# Mutations in a minibinder for a bacterial Wzt C-terminal domain-containing protein

The target was a bacterial Wzt C-terminal domain-containing protein.

Target sequence: MNIQVAVLCDAATDDNGKLNLLGAFDTIFAPQLPAVHPQCAVALRVTFMSGDEGDRKLKLNFVNADGKSIMPPIEIPVAVTFPDDAHFVTRNFIVNIQGLKFPEAGLYSVDVRLDDKSQAAIPLWIKNLPPRAVA

Starting binder sequence: SRESLLELAQKNQEKNNKIFELAKKLYAKELKGKSEDDIDALILINVSGDKPPLVVIRYKDDDEPTVVYYLYDKDKGKFIATVVKKDDDDDDD

Co-folded model of the target and the binder:
């Protein structure tokens, strides 16, 4: 199994198996804490090999710098099946989130696991706005 | 034809917002004592293939989120809600 894409972005779409990404980012500037981010997406493109066939579980966990979850982990059941002549299967996972809340400024990560094995960590930095943010 | 990336993102957001609005209404109907104003976060999961989207609804007043699965009913041409009270974070299967 191989993760080809793992990003936070403003928007993502699946166009007949092609992944479109708009506005990949790693930093949110928040005027107030707790910060509420109105909308974003986690986009994953995952290639499964023949040894990965079967029922799998993809798990996304937003964690703070101490490794503590800031929301319940997102679990996605994945049935990996191969069409007759396929050597690999690629799937796009688009996780849209509205109202994502961050208690504090600092470093966060989206921990990506397949069957409890760590596959990727997407970094995210929540910055409070500068003291003179407006005008 | 090649649409602008902004137009594609707008169409996608409109589609997602429609699903979120339906989820908020169905959840309010099915969970007595809960309202749209009690929702803290909405999560929409799309997986390439024929699987229907998965929706997770978080509430401000609950210690644990409520998960609402949307299933597309081809015979009726509309989404059907299935409500799961909470996510089991120690479930391996």
């Amino acid at each position: 199994m191989n993760i080809q894409v793992a990003v936070l972005c403003d928007a993502a779409t699946d166009d007949n198996g092609k992944l479109n990404l708009l506005g990949a980012f790693d930093t949110i500037f928040a005027p107030q804490l707790p910060a509420v981010h109105p909308q974003c997406a986690v986009a994953l493109r995952v290639t499964f090999m023949s040894g990965d066939e079967g029922d799998r579980k993809l798990k996304l966990n937003f964690v703070n710098a101490d490794g503590k979850s800031i929301m319940p982990p997102i679990e996605i059941p994945v049935a990996v099946t191969f069409p007759d002549d396929a050597h690999f299967v690629t799937r796009n996972f688009i996780v849209n989130i509205q109202g994502l809340k961050f208690p504090e400024a600092g470093l966060y990560s989206v921990d990506v696991r397949l069957d409890d094995k760590s596959q990727a960590a997407i970094p995210l930095w929540i910055k409070n706005l500068p003291p003179r943010a407006v005008a | 034809s090649r649409e602008s990336l902004l137009e594609l993102a707008q169409k996608n957001q409109e589609k997602n917002n429609k699903i979120f609005e339906l989820a908020k209404k169905l959840y309010a109907k099915e969970l007595k004592g809960k309202s749209e104003d009690d929702i803290d976060a909405l999560i929409l999961i799309n997986v390439s293939g024929d699987k229907p989207p998965l929706v997770v609804i978080r509430y401000k007043d609950d210690d644990e989120p409520t998960v609402v699965y949307y299933l597309y009913d081809k015979d009726k041409g509309k989404f059907i809600a299935t409500v799961v009270k909470k996510d089991d974070d120690d479930d391996d299967d």

All structures and binding effects were computed, not measured, and may be mistaken.

## S48P

The S48P variant probably bound more weakly than the starting binder, and was dropped. Binder Ser48, in the loop after the first strand, had hydrogen-bonded to the backbone of target Asn92. Proline, which has neither an amide hydrogen nor a hydroxyl, lost those bonds. It rested against target Arg91 and Phe93 instead, apparently a poor exchange.

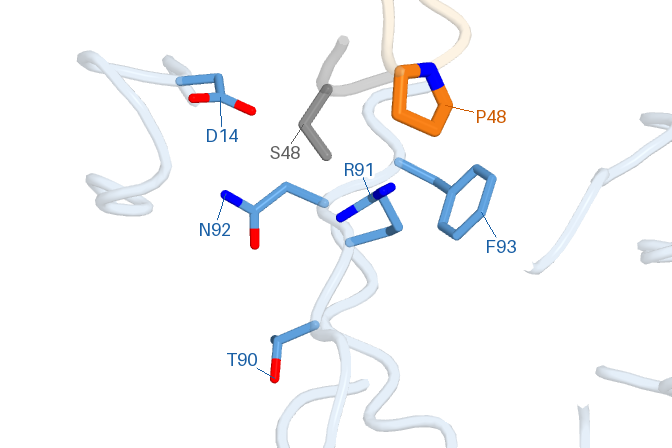
S48P, with the old side chain gray, the new one orange, and target residues including Arg91, Asn92 and Phe93 blue. Throughout, dashed lines are the polar contacts of just the one model drawn; the text counts only contacts that most of the models share.

## A9F, I57V and R58F

After A9F, I57V and R58F, the binder showed a predicted gain in affinity and became the best design so far. In its first helix, Ala9 had only grazed target Ala11 and Leu22, whereas Phe9 covered target Ala11 to Thr13 and Asn20 to Leu22. In its second strand, Val57 made no lasting target contact, and Phe58 lay against target Met71 and Pro72 as arginine had. Added nonpolar burial may have helped, but no single mutation could be credited.

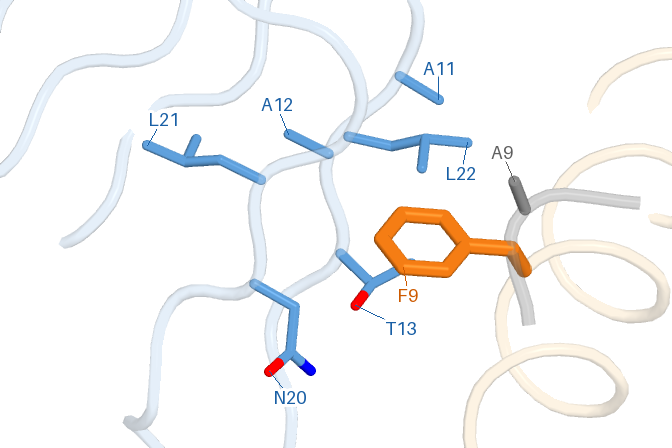
A9F beside target Ala11 to Thr13 and Asn20 to Leu22.

## N46P

The N46P design was predicted to underperform the best design so far. Asn46, in the binder's first strand, had shared a backbone hydrogen bond with target Ile94. Proline touched Ile94 without that bond, and binder Ile45 and Val47 lost contact with target Val95 and Phe93, suggesting that the strand pairing had loosened.

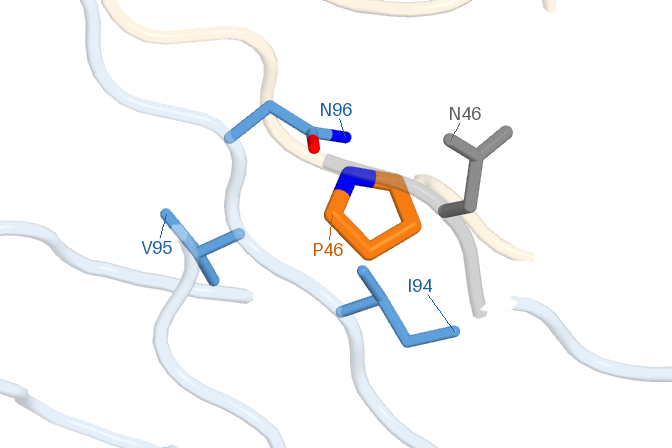
N46P with target Ile94, Val95 and Asn96.

## N16A, S48P and P65R

With N16A, S48P and P65R, modelled binding deteriorated relative to the best design so far. Binder Ala16 gave up a faint contact with target Asn96, while Arg65, in the third strand, reached target Pro72. Pro48 again removed the hydrogen bonds to target Asn92, a plausible cause given its earlier effect alone.

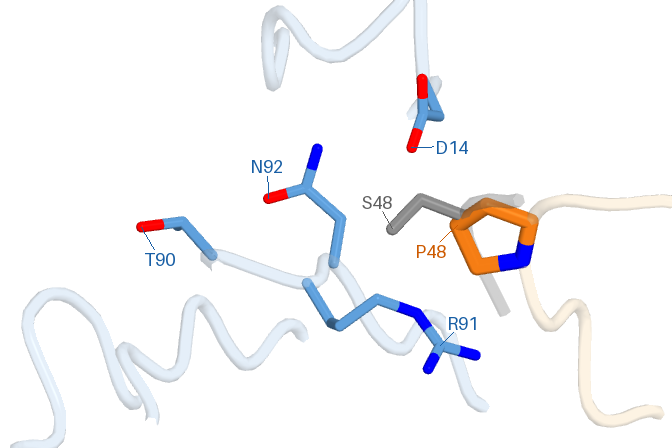
S48P near target Asp14, Thr90, Arg91 and Asn92.

## I43A

The I43A variant was predicted to bind far more tightly than the best design so far, and was carried forward. Ile43, in the binder's first strand, had pressed against target Met71, Ile74 and Ile97; alanine only brushed that region. Binder Ile45 and Phe58, however, now reached target Ile74, and binder Asn17 hydrogen-bonded to target Gln98. Removing a bulky, branched side chain perhaps let its neighbours settle closer.

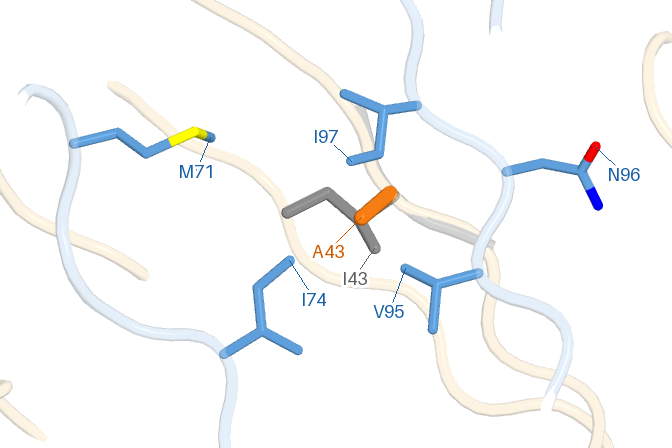
I43A facing target Met71, Ile74 and Val95 to Ile97.

## N46P on the Ala43 background

Under N46P, computed affinity fell below that of the best design so far. Proline again cost the backbone bond to target Ile94, and binder Ser48 also lost hydrogen bonds to target Asn92. The improved binder seemed still to depend on regular strand pairing.

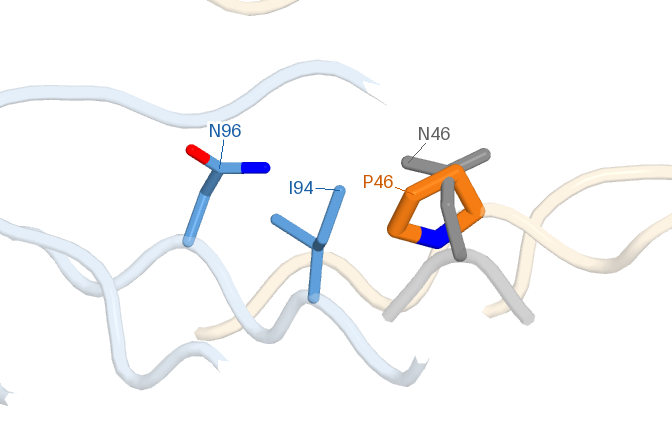
N46P beside target Ile94 and Asn96.

## F9L

For the F9L variant, binding probably remained about the same, and Phe9 was retained. Leucine kept the helix in contact with target Leu22 but gave up the rest of the patch covered by the ring. That wider coverage therefore appeared dispensable.

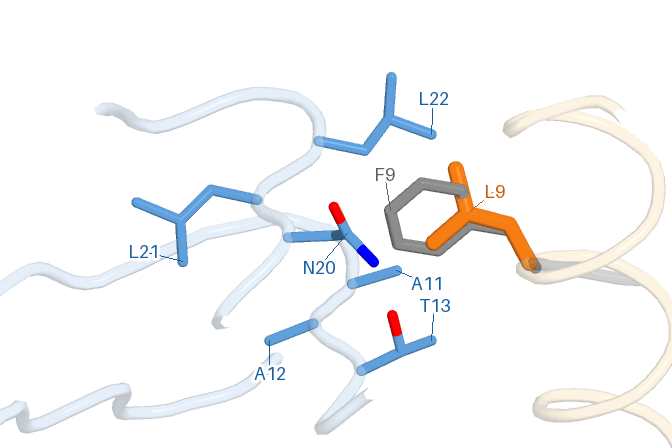
F9L with target Ala11 to Thr13 and Asn20 to Leu22.

## L42E

After L42E, the binder showed a predicted loss in affinity relative to the best design so far. This first-strand position kept its backbone bond to target Gln98, so the contacts did not explain the loss. One possibility was the cost of partly shielding a carboxylate from water.

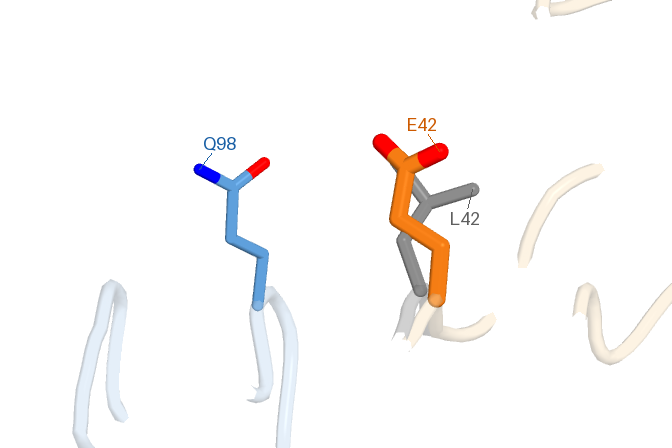
L42E opposite target Gln98.

## L5V, N46P and D63E

The combination of L5V, N46P and D63E was predicted to fall far short of the best design so far. Binder Val5 and Glu63 made only glancing contacts with target Asn20 and Pro72, respectively. Backbone pairing with target Ile94 and Asn92 was lost, as with Pro46 alone, although why the decline was larger here remained unclear.

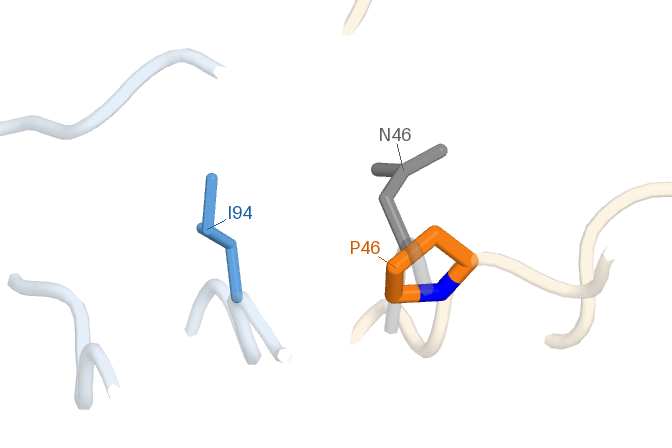
N46P next to target Ile94.

## L44A

With L44A, modelled binding stayed level with the best design so far, which kept Leu44. Alanine preserved the first strand's backbone bond to target Asn96, suggesting that the main chain mattered more here than leucine's bulk.

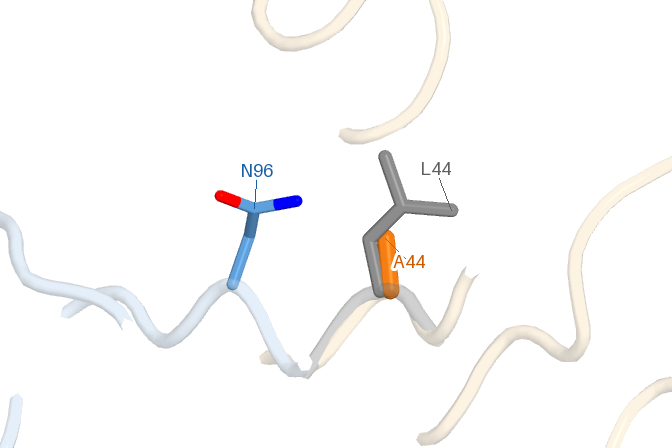
L44A opposite target Asn96.

## L5V

The L5V variant was expected to bind about as tightly as the best design so far, and was not adopted. Neither side chain at this helix position held a stable contact with the target. Val5 alone was thus unlikely to explain the earlier large loss with N46P and D63E.

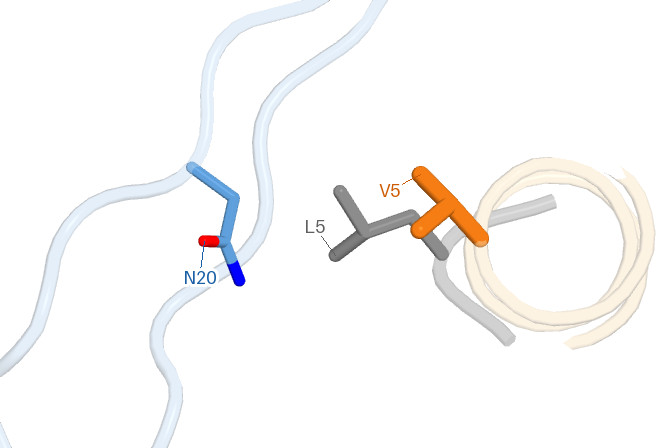
L5V near target Asn20.

## L44Q

Under L44Q, predicted affinity dropped sharply. The backbone bond to target Asn96 survived, while binder Tyr69 lost a hydrogen bond to the backbone of target Glu75 and binder Asn12 gained one to target Ala12. These shifts hardly explained so large a fall. Since alanine had been tolerated, glutamine's polar amide was a likelier cause than the missing leucine.

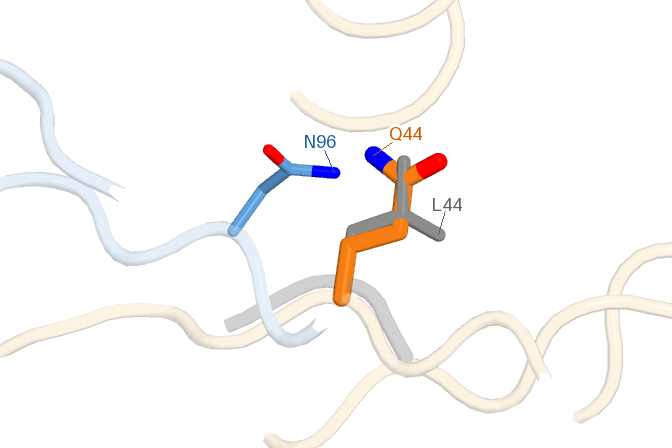
L44Q beside target Asn96.

## N12T, A43V and N46K

For the variant carrying N12T, A43V and N46K, binding probably weakened. Binder Thr12 still touched target Thr13, and Lys46 kept the backbone bond to target Ile94. Val43 restored branched bulk against target Ile74 and Ile97, which may have undone part of alanine's benefit, though its effect was not isolated.

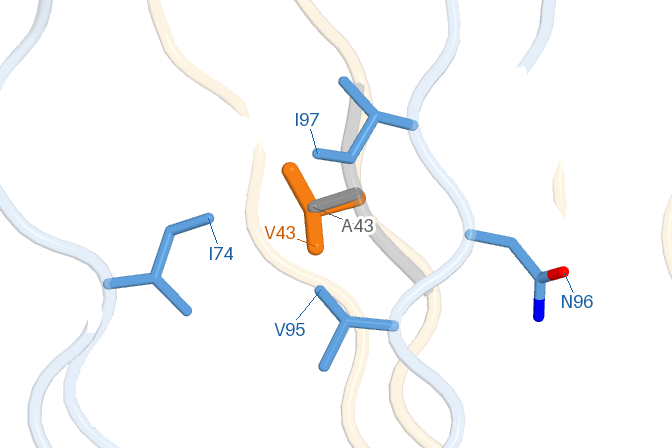
A43V facing target Ile74 and Val95 to Ile97.

## L42H, N46Q and K85E

After L42H, N46Q and K85E, the binder showed a large computed loss in affinity. Binder His42 and Gln46 kept their backbone bonds, and histidine even added a hydrogen bond and packing against target Gln98. Loop position 85 had no lasting target contact before or after. The contacts did not account for the decline, although replacing Leu42 had also been unfavourable alone.

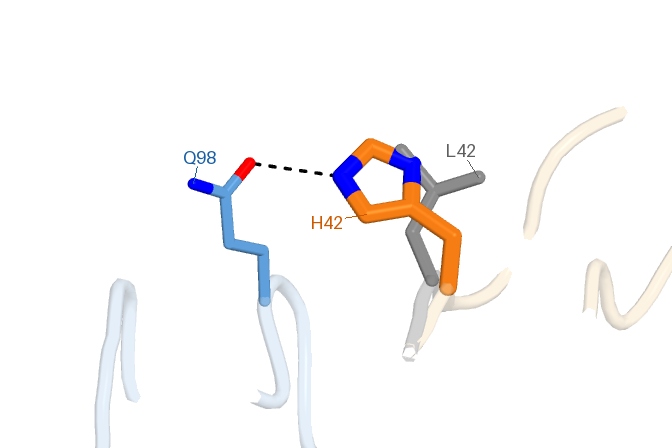
L42H next to target Gln98.

## D91S

The D91S design matched the best design so far in predicted binding, and was not kept. Neither aspartate nor serine in the binder's acidic tail engaged the target, consistent with a neutral change.

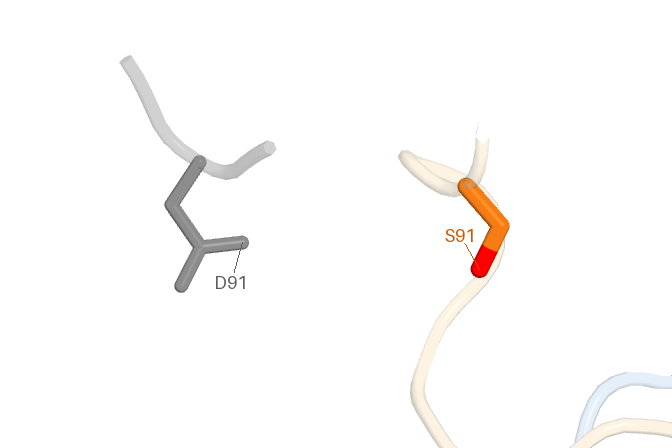
D91S, with the old binder laid onto the new pose and no target residue close enough to be drawn.

## A41M, L42D and L54M

With A41M, L42D and L54M, modelled binding deteriorated relative to the best design so far. Binder Met41 nestled against target Met71, Ile97, Gly99 and Leu100, Met54 reached target Ile76 and Pro77, and Asp42 added a hydrogen bond to target Gln98. Meanwhile, binder Phe20 and Ile45 lost their packing against target Asn96 and Ile74. The acid at position 42 was a suspect, by analogy with L42E, but crowding by methionine was also possible.

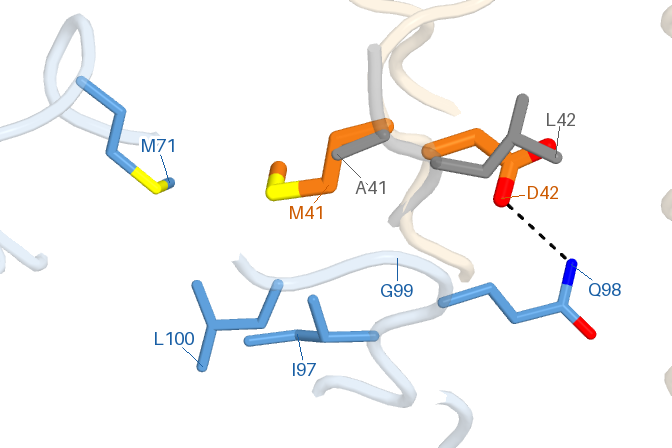
A41M and L42D with target Met71 and Ile97 to Leu100.

## K85R

The K85R variant was predicted to bind about as tightly as the best design so far, so lysine stayed. Arginine formed a salt bridge to target Glu75 where lysine had made no stable contact. Exposed ion pairs compete with water, which may be why this one brought no clear benefit.

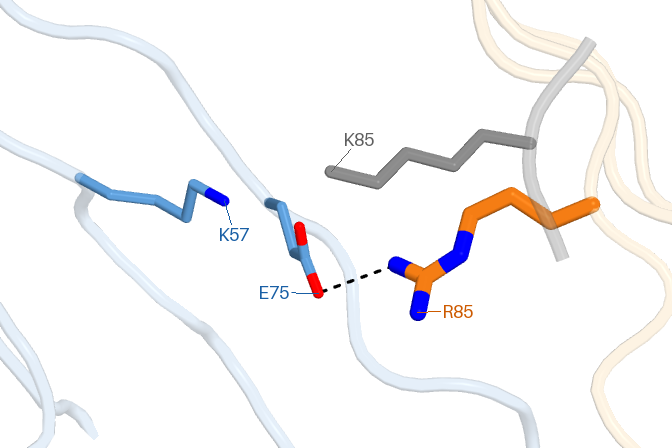
K85R with target Lys57 and Glu75.

## P53A

Under P53A, predicted affinity rose, and the mutation was kept. Neither residue at this position in the binder's second strand had a lasting target contact, but binder Asp50 gained a salt bridge to target Arg91. Releasing proline's backbone constraint may have let the preceding loop approach the target more easily.

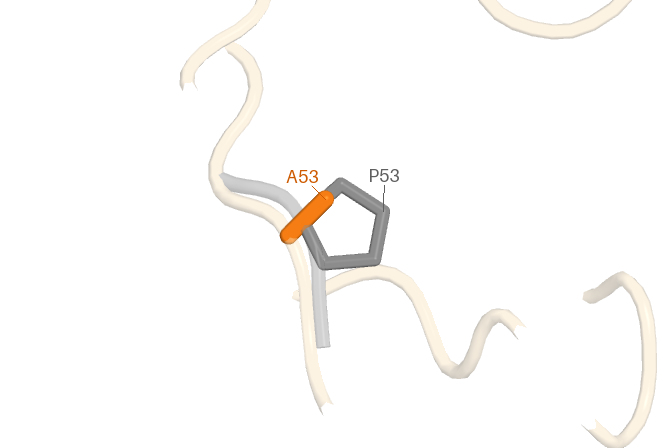
P53A, with no target residue close enough to be drawn.

## The resulting binder

The best design overall carried A9F, I43A, P53A, I57V and R58F. It was predicted to bind far better than the starting binder, with a confidently modelled interface.

Final sequence: SRESLLELFQKNQEKNNKIFELAKKLYAKELKGKSEDDIDALALINVSGDKPALVVVFYKDDDEPTVVYYLYDKDKGKFIATVVKKDDDDDDD

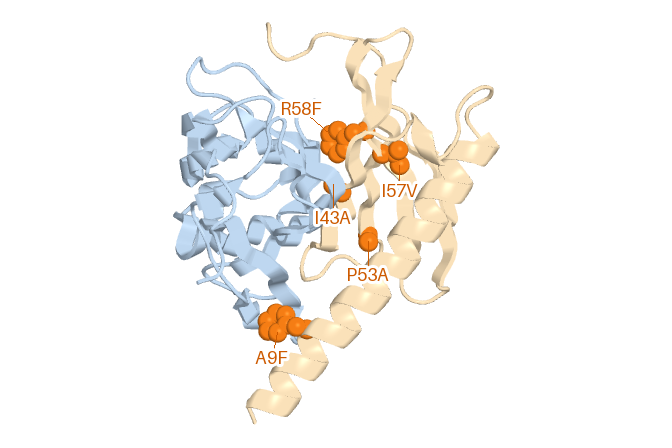
The whole final complex, with the target pale blue, the binder pale orange and the side chains that differ from the start as orange spheres.

## What the target asked of a binder

The predictions favoured an unbroken strand pairing, with binder positions 42, 44, 46 and 48 bonded through their backbones to target Gln98, Asn96, Ile94 and Asn92. Leucine suited position 42, leucine or alanine 44, asparagine 46 and serine 48.

Around this strand, they favoured a small alanine at binder position 43 among larger nonpolar residues: Ile45 against target Ile74, Ile76 and Val95, Val47 against target Phe93, and Phe58 against target Met71, Pro72 and Ile74. Phenylalanine or leucine served at helix position 9, over target Leu22. Alanine was preferred to proline at binder position 53, apparently through an indirect effect.

Extra contacts did not by themselves raise predicted affinity. The predictions argued against proline at binder positions 46 and 48, glutamine at 44, glutamate and probably other polar residues at 42, and branched bulk at 43.